Mutating a nanobody against a DUF6504 domain-containing protein, one step at a time

The target is a DUF6504 domain-containing protein from Micrococcaceae; the sequence used may be only one domain of it. The binder is a nanobody, numbered sequentially along the chain shown.

Target sequence: MSVDPSAHPAAATVWTTPAGAPERLVWCGRRFVVVAKPIAWMDRTSWWESPVRVAAGQAAQVVERPMWQVTAKALDNAELLIFDLAVSSGDQWPITAVYD
Starting nanobody: QVQLAESGGGLVQPGGSLRLSCSASGGSSDFLLMGWYRQAPGKQRELVASIDDMGGGDTNYADSVKGRFTISRDNVEKRVYLEMNNLKPEDTAVYYCNALWNYDDYWGQGTQVTVSS

Predicted complex (target, then binder):
């Protein structure tokens, strides 16, 4: 069943390995487990998204956002989805894309 | 290297029962998810039941087997079981054990279950 990524919650609850890689997640009330080695990268698309007005004495900062792409299997029906996740300090990680 | 071995399949009359067992060898820790799939001739492989490693083991069942099949796991012995009761001819299929470890799915060779009078 296809999922419309633009119409769904923009975050998942994520559990990680001790090394920080995603291992399981909950999204739209559905539990998923990661079934392939996650792919990591750093998102550096933010130079022009930095504050355009920098307070006196502060330089605009380059924002690097750690990202993971995971292939995950739904526990309820074995559906496979691919998630692009932005790493967060808490357990709620933004989802930037979902593919089926 | 993870290896899965199924047993307990066979021929049974409608209304009968079977218990499938799957043993896992290899791997260094508990498997994140274990389960059973089945594939009948001419059909796609489908999930029958799964059980994860959280707490007492959260379970999921296909609608067609709810109330008749029970999945359980023994983390000490690294086994997963499928108790199949009130078997119907529609349950005839090759049943495959599945386990997830270290970001890989592992599959057994399959065990045939045939429900026929």
């Amino acid at each position: 069943m296809s999922v419309d990524p633009s119409a769904h919650p923009a975050a998942a609850t994520v559990w990680t390995t001790p090394a920080g890689a995603p291992e399981r997640l909950v999204w739209c009330g559905r539990r998923f487990v990661v079934v392939a080695k996650p792919i990591a990268w750093m998102d550096r698309t933010s130079w022009w998204e930095s504050p355009v007005r920098v307070a006196a004495g502060q330089a605009a900062q380059v924002v690097e956002r750690p990202m993971w792409q995971v292939t995950a299997k739904a526990l309820d029906n074995a559906e496979l989805l691919i998630f692009d996740l932005a790493v967060s300090s808490g357990d709620q990680w933004p989802i930037t894309a979902v593919y089926d | 290297q993870v290896q899965l071995a199924e047993s307990g399949g066979g021929l049974v009359q409608p209304g009968g029962s079977l218990r499938l067992s799957c043993s896992a060898s290899g791997g260094s820790s508990d498997f994140l998810l274990m389960g059973w799939y089945r594939q009948a001739p001419g059909k796609q492989r489908e999930l029958v039941a799964s059980i994860d490693d959280m707490g007492g083991g959260d379970t999921n069942y296909a609608d067609s087997v709810k109330g008749r099949f029970t999945i359980s796991r023994d983390n000490v012995e690294k086994r997963v079981y499928l108790e199949m009761n009130n078997l119907k001819p529609e349950d005839t299929a090759v049943y495959y054990c599945n386990a997830l470890w270290n970001y890989d799915d592992y599959w057994g060779q399959g065990t045939q279950v045939t429900v026929s009078s």

In the starting model, the nanobody sat on target strands around Glu23-Arg24, Arg31-Val34 and Lys73, plus the loops beside them. Binder CDR3 did much of the work: Tyr103 packed across target Pro22, Val34, Ala36, Lys37 and Pro38, Leu100 covered Val33 and Val35, and Asp105 formed a salt bridge with Lys73. In CDR2, Asp53 paired with target Arg24, Asp52 and Asp58 both paired with Arg31, and Ser50 hydrogen-bonded to the backbone of Leu75. In CDR1, Leu32 packed on Glu23, Arg24 and Val33, and Leu33 on Leu75.

Everything here, structures and outcomes alike, is computed; nobody has tested these effects at the bench.

Each mutant below was built from the best design so far and compared with it.

1. The first mutant combined Asp53→Tyr and Asp58→Trp in CDR2 with Tyr103→Met in CDR3. What happened to predicted binding with this trio is that it went down, by a lot. Before the change, Asp53 and Asp58 held target Arg24 and Arg31 through salt bridges, while Tyr103 lay over the Pro22 to Pro38 surface. The model gave no trustworthy placement for the new side chains, so their contacts are unknown. Removing two negative charges that faced arginines probably hurt, but the three mutations can't be separated here. The starting design stayed the best so far.

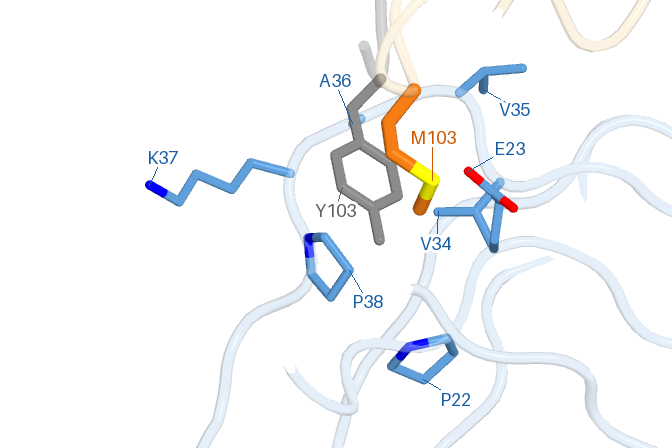
Close-up of Tyr103→Met laid onto the earlier design's pose, near target Pro22, Val34, Ala36 and Pro38; the old side chain is gray, the new one orange and the target's residues blue. Here and below, any dashes link polar atoms that lie close in one sampled model; some don't hold up in repeat predictions, and the text doesn't count them.

2. Next came Asp53→Thr alone, in CDR2. In simulations of the complex with the target, this variant was predicted to bind less favorably than the best design so far. Asp53 had made a salt bridge with target Arg24. Threonine is polar but uncharged, so it can't replace that pairing, which is the likely reason for the loss. How Thr53 itself would sit was not resolved. The starting design was kept.

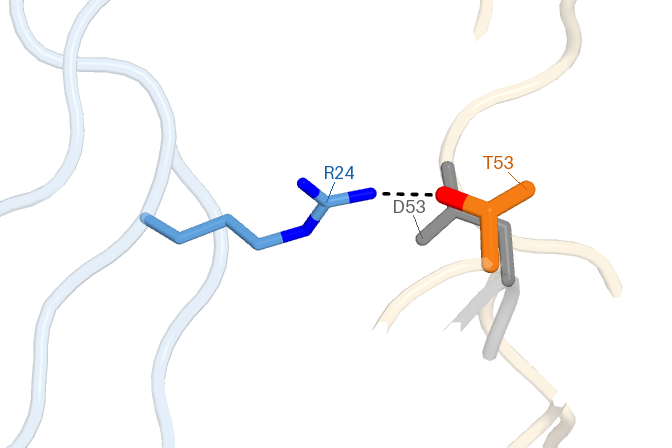
Close-up of Asp53→Thr, with target Arg24.

3. This mutant carried Ser50→Lys, at the start of CDR2. Introduced into the binder, it gave a predicted affinity that was badly compromised. Ser50 is small, and its side chain hydrogen-bonded to the backbone of target Leu75. Lysine is much longer and positively charged, so it probably doesn't fit the space serine used, though the model offered no dependable position for it. No change to the best design so far.

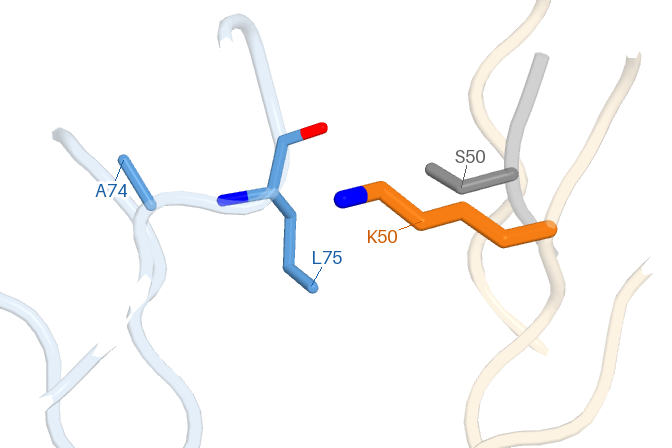
Close-up of Ser50→Lys, with target Ala74 and Leu75.

4. Thr59→Val, at the end of CDR2, was tried next. For this variant, the predicted binding affinity held steady. Thr59 had only grazed target Arg31, and Val59 made no lasting contact with the target at all. Swapping a polar side chain for a greasy one of similar size seems to matter little where the target is hardly touched. With nothing gained, the mutation was not carried forward.

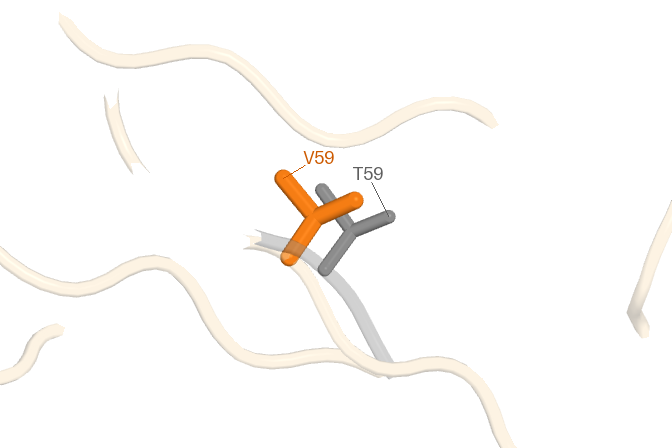
Close-up of Thr59→Val; no target residue is close enough to be drawn.

5. Asp53→Tyr, one of the mutations from the first trio, was then made by itself. Modelling of this variant against the target placed it below the best design so far. The salt bridge from Asp53 to target Arg24 was again what stood to be lost. Tyrosine brings an aromatic ring but no negative charge, and the ring apparently doesn't compensate. Its position in the complex remained uncertain. The starting design still led.

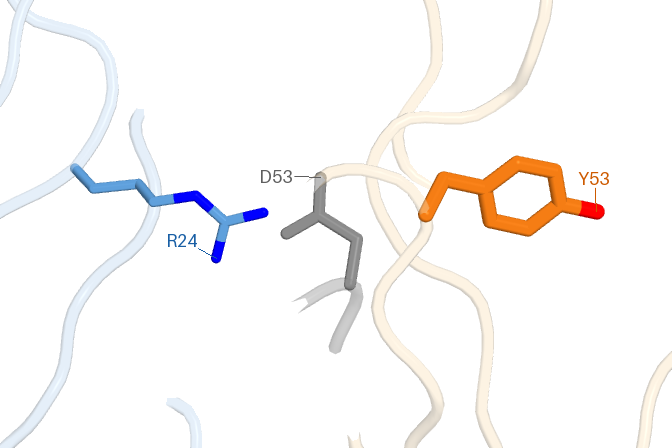
Close-up of Asp53→Tyr, with target Arg24.

6. This mutant combined Asp52→Asn in CDR2 with Leu100→His and Asp104→Phe in CDR3. What happened to predicted binding is that it fell sharply. Asp52 had paired with target Arg31, Leu100 had packed on Val33 and Val35, and Asp104 had come only marginally near Val35. Asparagine lacks the charge for a salt bridge, and histidine is more polar than leucine against two valines; either could contribute. The model was unsure where the new side chains go, and nothing here says which mutation did the damage. The starting design was retained.

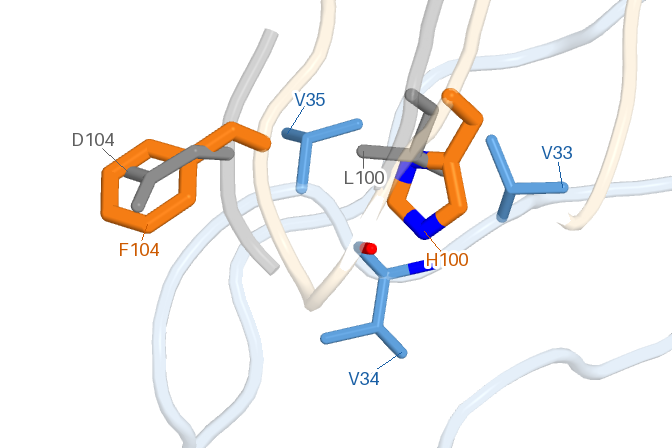
Close-up of Leu100→His and Asp104→Phe, with target Val33, Val34 and Val35.

7. Leu32→Ala in CDR1, Met54→Trp in CDR2 and Tyr103→Phe in CDR3 went in together. In simulations of the complex, the variant was predicted to bind far less favorably than the best design so far. Leu32 had covered Glu23, Arg24 and Val33 of the target, Met54 had rested on Arg24, and Tyr103 had filled its usual patch. Alanine is much smaller than leucine, so lost hydrophobic cover is one plausible cause. With no reliable view of the new contacts, the blame can't be assigned. The starting design held its place.

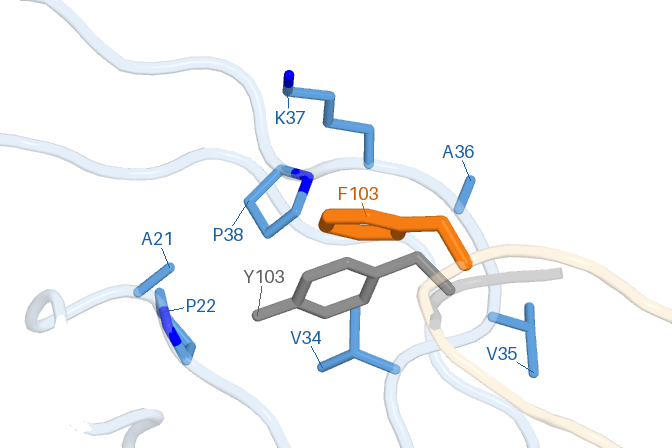
Close-up of Tyr103→Phe laid onto the earlier design's pose, near target Pro22, Val34, Ala36, Lys37 and Pro38.

8. Here Tyr103→Phe returned, this time with Asp104→Asn beside it in CDR3 and Leu33→Val in CDR1. Introduced into the binder, the trio gave a predicted affinity that was improved. Val33 kept Leu33's packing on target Leu75, and Asn104, like Asp104, stayed at the fringe of Val35. Phe103 gave up tyrosine's hydrogen bond to the backbone of Pro22 but kept the backbone-to-backbone hydrogen bond with Ala36, and it packed on Thr17, Pro22, Glu23, Val34, Ala36 and Pro38. A purely hydrophobic ring may suit this largely nonpolar patch, though the gain belongs to the trio as a whole. All three mutations were carried forward.

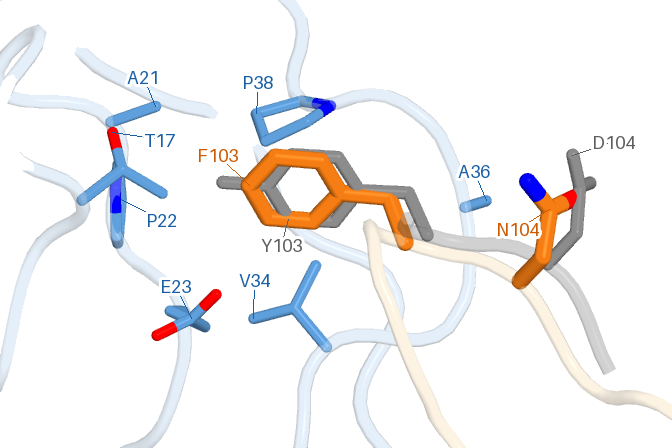
Close-up of Tyr103→Phe and Asp104→Asn, with target Thr17, Pro22, Val34, Ala36 and Pro38.

9. Met54→Trp, in CDR2, was now made alone. For this variant, the predicted binding affinity declined. Met54 packed on target Trp15 and Arg24; Trp54 kept both and added Arg31 and Leu75, and nearby Asp52 also came to pack on Leu75. By contact alone that looks like a richer interface, so the contacts don't explain the drop. Met54 stayed.

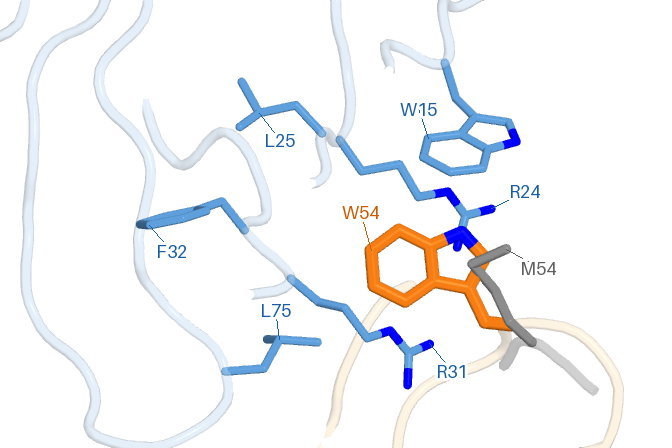
Close-up of Met54→Trp, with target Trp15, Arg24, Arg31 and Leu75.

10. The next mutation was Asp58→Asn, in CDR2. Modelling against the target placed it above the best design so far. Asp58 had formed a salt bridge with target Arg31, whereas Asn58, similar in size but uncharged, only packed on that arginine. Losing a salt bridge would normally be expected to cost something, and the listed contacts don't account for the gain. Asn58 joined the best design.

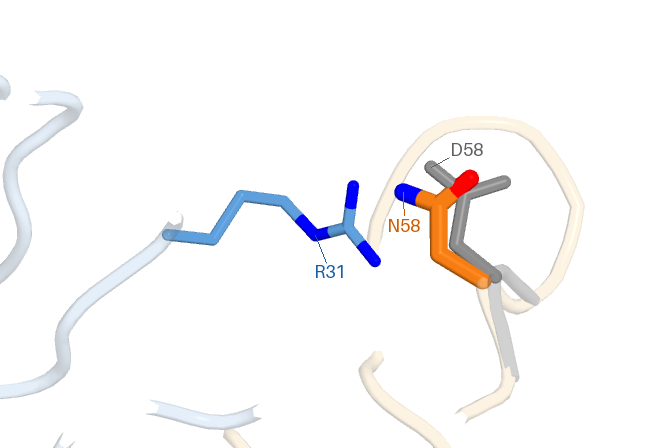
Close-up of Asp58→Asn, with target Arg31.

11. Position 53 came up again with Asp53→Gly. What happened to predicted binding is that it went down heavily. Asp53 was still in its salt bridge with target Arg24. Glycine has no side chain, so it can offer that arginine neither charge nor cover, which fits the loss. The new residue could not be placed with confidence. Asp53 was kept.

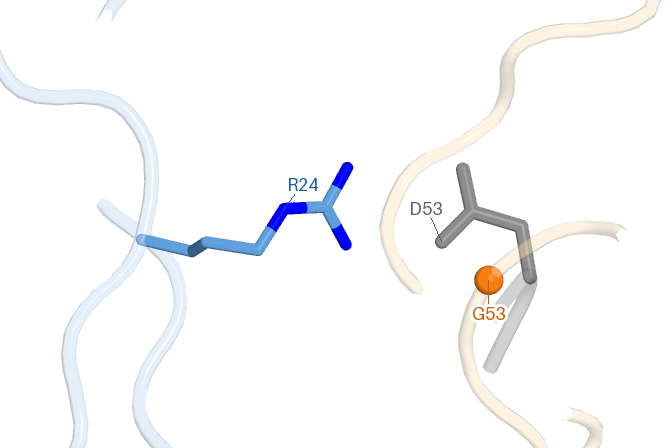
Close-up of Asp53→Gly laid onto the earlier design's pose, with target Arg24.

12. This mutant joined Asn58→Arg in CDR2 to Asn104→Thr and Asp105→Ile in CDR3. In simulations of the complex, it was predicted to bind far less favorably than the best design so far. Asn58 had packed on target Arg31, Asn104 had sat at the edge of Val35, and Asp105 had held Lys73 in a salt bridge. Arginine sets positive charge near positive charge, and isoleucine has no charge to offer Lys73; both are plausible faults, but they were not tested apart, and the new arrangement was unclear. The best design was unchanged.

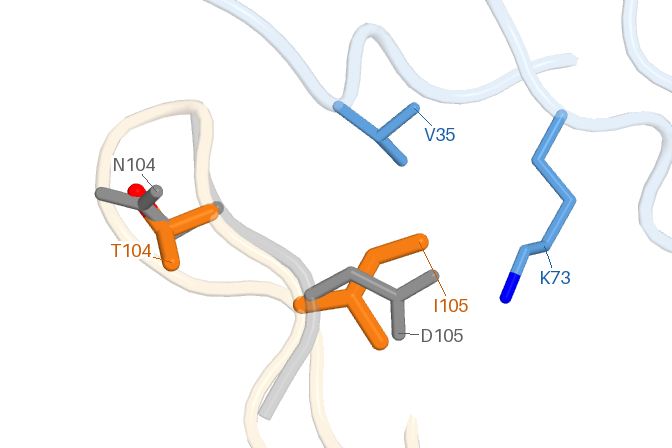
Close-up of Asp105→Ile and Asn104→Thr laid onto the earlier design's pose, with target Val35 and Lys73.

13. Asp105→Gly, in CDR3, was made on its own. Introduced into the binder, it gave a predicted affinity that was severely compromised. The salt bridge from Asp105 to target Lys73 vanished, and Gly105 made no stable contact in its place. Ser50's hydrogen bond to the backbone of Leu75 disappeared too. Loss of the charged side chain facing a lysine is the simplest explanation. Asp105 remained.

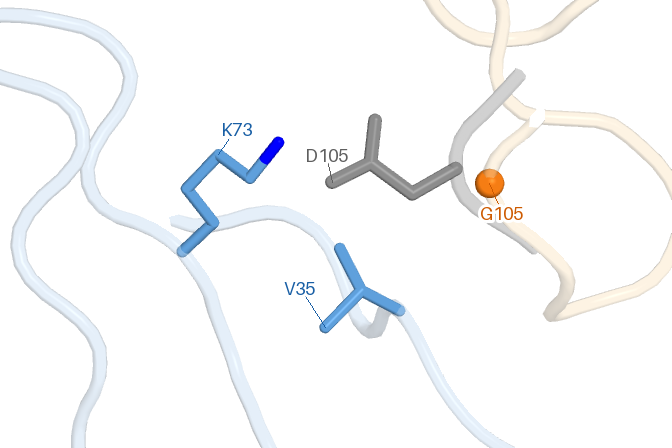
Close-up of Asp105→Gly, with target Val35 and Lys73.

14. Leu32→Met, in CDR1, followed. For this variant, the predicted binding affinity declined steeply. Leu32 had packed on target Glu23, Arg24 and Val33. Methionine is also hydrophobic but longer and more flexible, so it may fill the spot less well; that is a tentative reading, since the model did not settle on a clear position for it. Leu32 stayed.

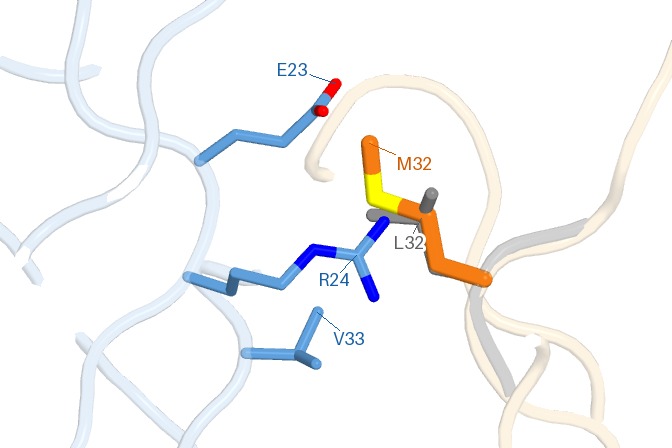
Close-up of Leu32→Met laid onto the earlier design's pose, with target Glu23, Arg24 and Val33.

15. Leu32→Phe in CDR1 was combined with Phe103→Tyr and Asp105→Gln in CDR3. Modelling of the trio placed it level with the best design so far. Phe32 kept all of Leu32's contacts. Tyr103 regained the hydrogen bond to the backbone of target Pro22 and packing on Lys37, but lost Thr17. Gln105 swapped the salt bridge with Lys73 for a hydrogen bond and packed on Val35. Elsewhere, Leu47 gained Ala78, while Met54 lost Arg24 and Asn60 lost Leu75. Gains and losses may have offset one another. None of the three was carried forward.

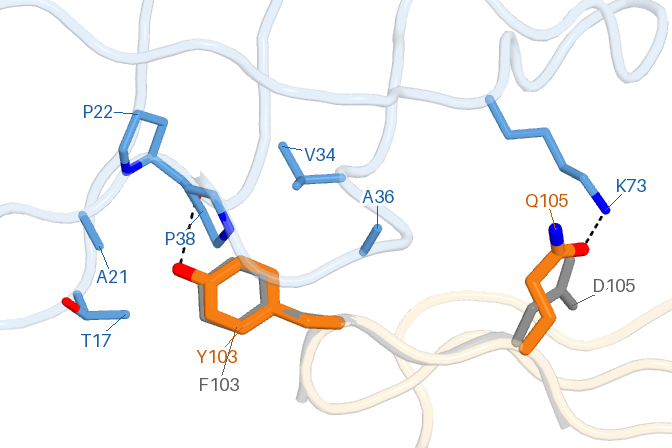
Close-up of Phe103→Tyr and Asp105→Gln, with target Pro22, Val34, Ala36, Pro38 and Lys73.

16. Asp105→Glu was the next CDR3 mutation. What happened to predicted binding is that it went up. Asp105 had paired with target Lys73, and Glu105 made the same salt bridge. Glutamate keeps the negative charge on a slightly longer side chain, which may suit Lys73 better, though the contact itself reads the same before and after. Glu105 was carried forward.

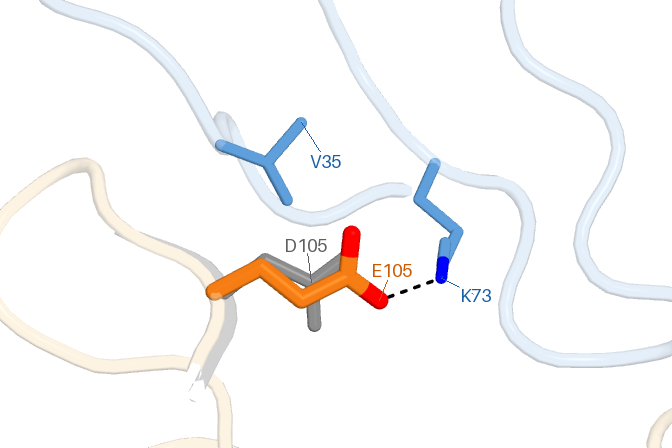
Close-up of Asp105→Glu, with target Val35 and Lys73.

17. Met54→Trp was tried again in CDR2, now with Asn58 and Glu105 in the background. In simulations of the complex, it was predicted to bind about as favorably as the best design so far. Met54 packed on target Arg24 alone, while Trp54 reached Trp15, Arg24, Arg31 and Leu75, and Asp52 again gained Leu75. The large aromatic ring made more contacts, yet they brought no predicted benefit. Met54 was kept.

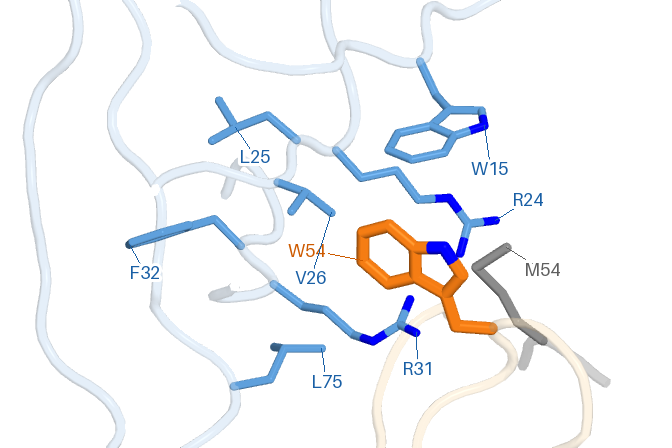
Close-up of Met54→Trp, with target Trp15, Arg24, Arg31 and Leu75.

The overall best was therefore the mutant with Glu105, which also carries Val33, Asn58, Phe103 and Asn104. It is predicted to bind far better than the starting design.

Final nanobody: QVQLAESGGGLVQPGGSLRLSCSASGGSSDFLVMGWYRQAPGKQRELVASIDDMGGGNTNYADSVKGRFTISRDNVEKRVYLEMNNLKPEDTAVYYCNALWNFNEYWGQGTQVTVSS

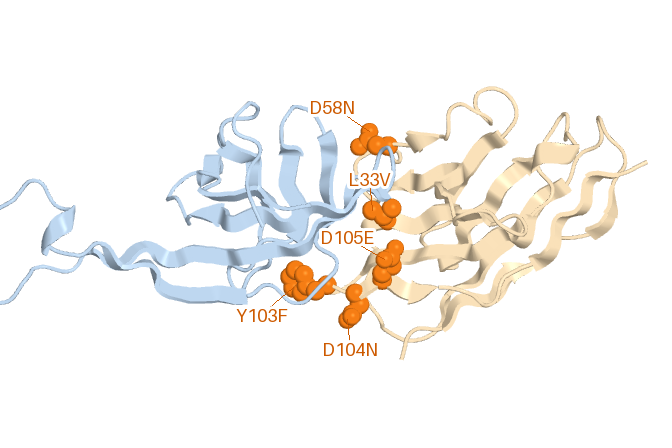
The whole final complex, with the target in pale blue, the binder in pale orange and the side chains that differ from the start as orange spheres.

So what does this target seem to want from a binder? The predictions favor negative charge opposite its basic residues. At binder position 53, Asp facing Arg24 was favored over Thr, Tyr and Gly, each tested alone. At 105, facing Lys73, Glu was favored over Asp, and Gly was strongly disfavored; Gln was tolerated and Ile was not, but only in combinations. Charge isn't a universal answer, though: at 58, beside Arg31, neutral Asn was favored over Asp, while Trp and Arg appeared only in trios that were predicted to fare badly.

The hydrophobic patch around Pro22, Val34, Ala36 and Pro38 seems to call for an aromatic side chain at 103. Phe is in the best design, but Tyr also appeared in a trio that held level, so the choice between them is open. Position 32 favors Leu; Met was predicted to be much worse, Phe was tolerated in a trio, and Ala was seen only in a poor one. Leu100, against Val33 and Val35, is best left hydrophobic, with the caution that His was tested only alongside other changes.

Position 50 favors small, polar Ser over Lys. Position 59 looks permissive, at least for Val. At 54, Trp added contacts when tested alone without ever improving the prediction, a useful reminder that a busier interface isn't necessarily a better one.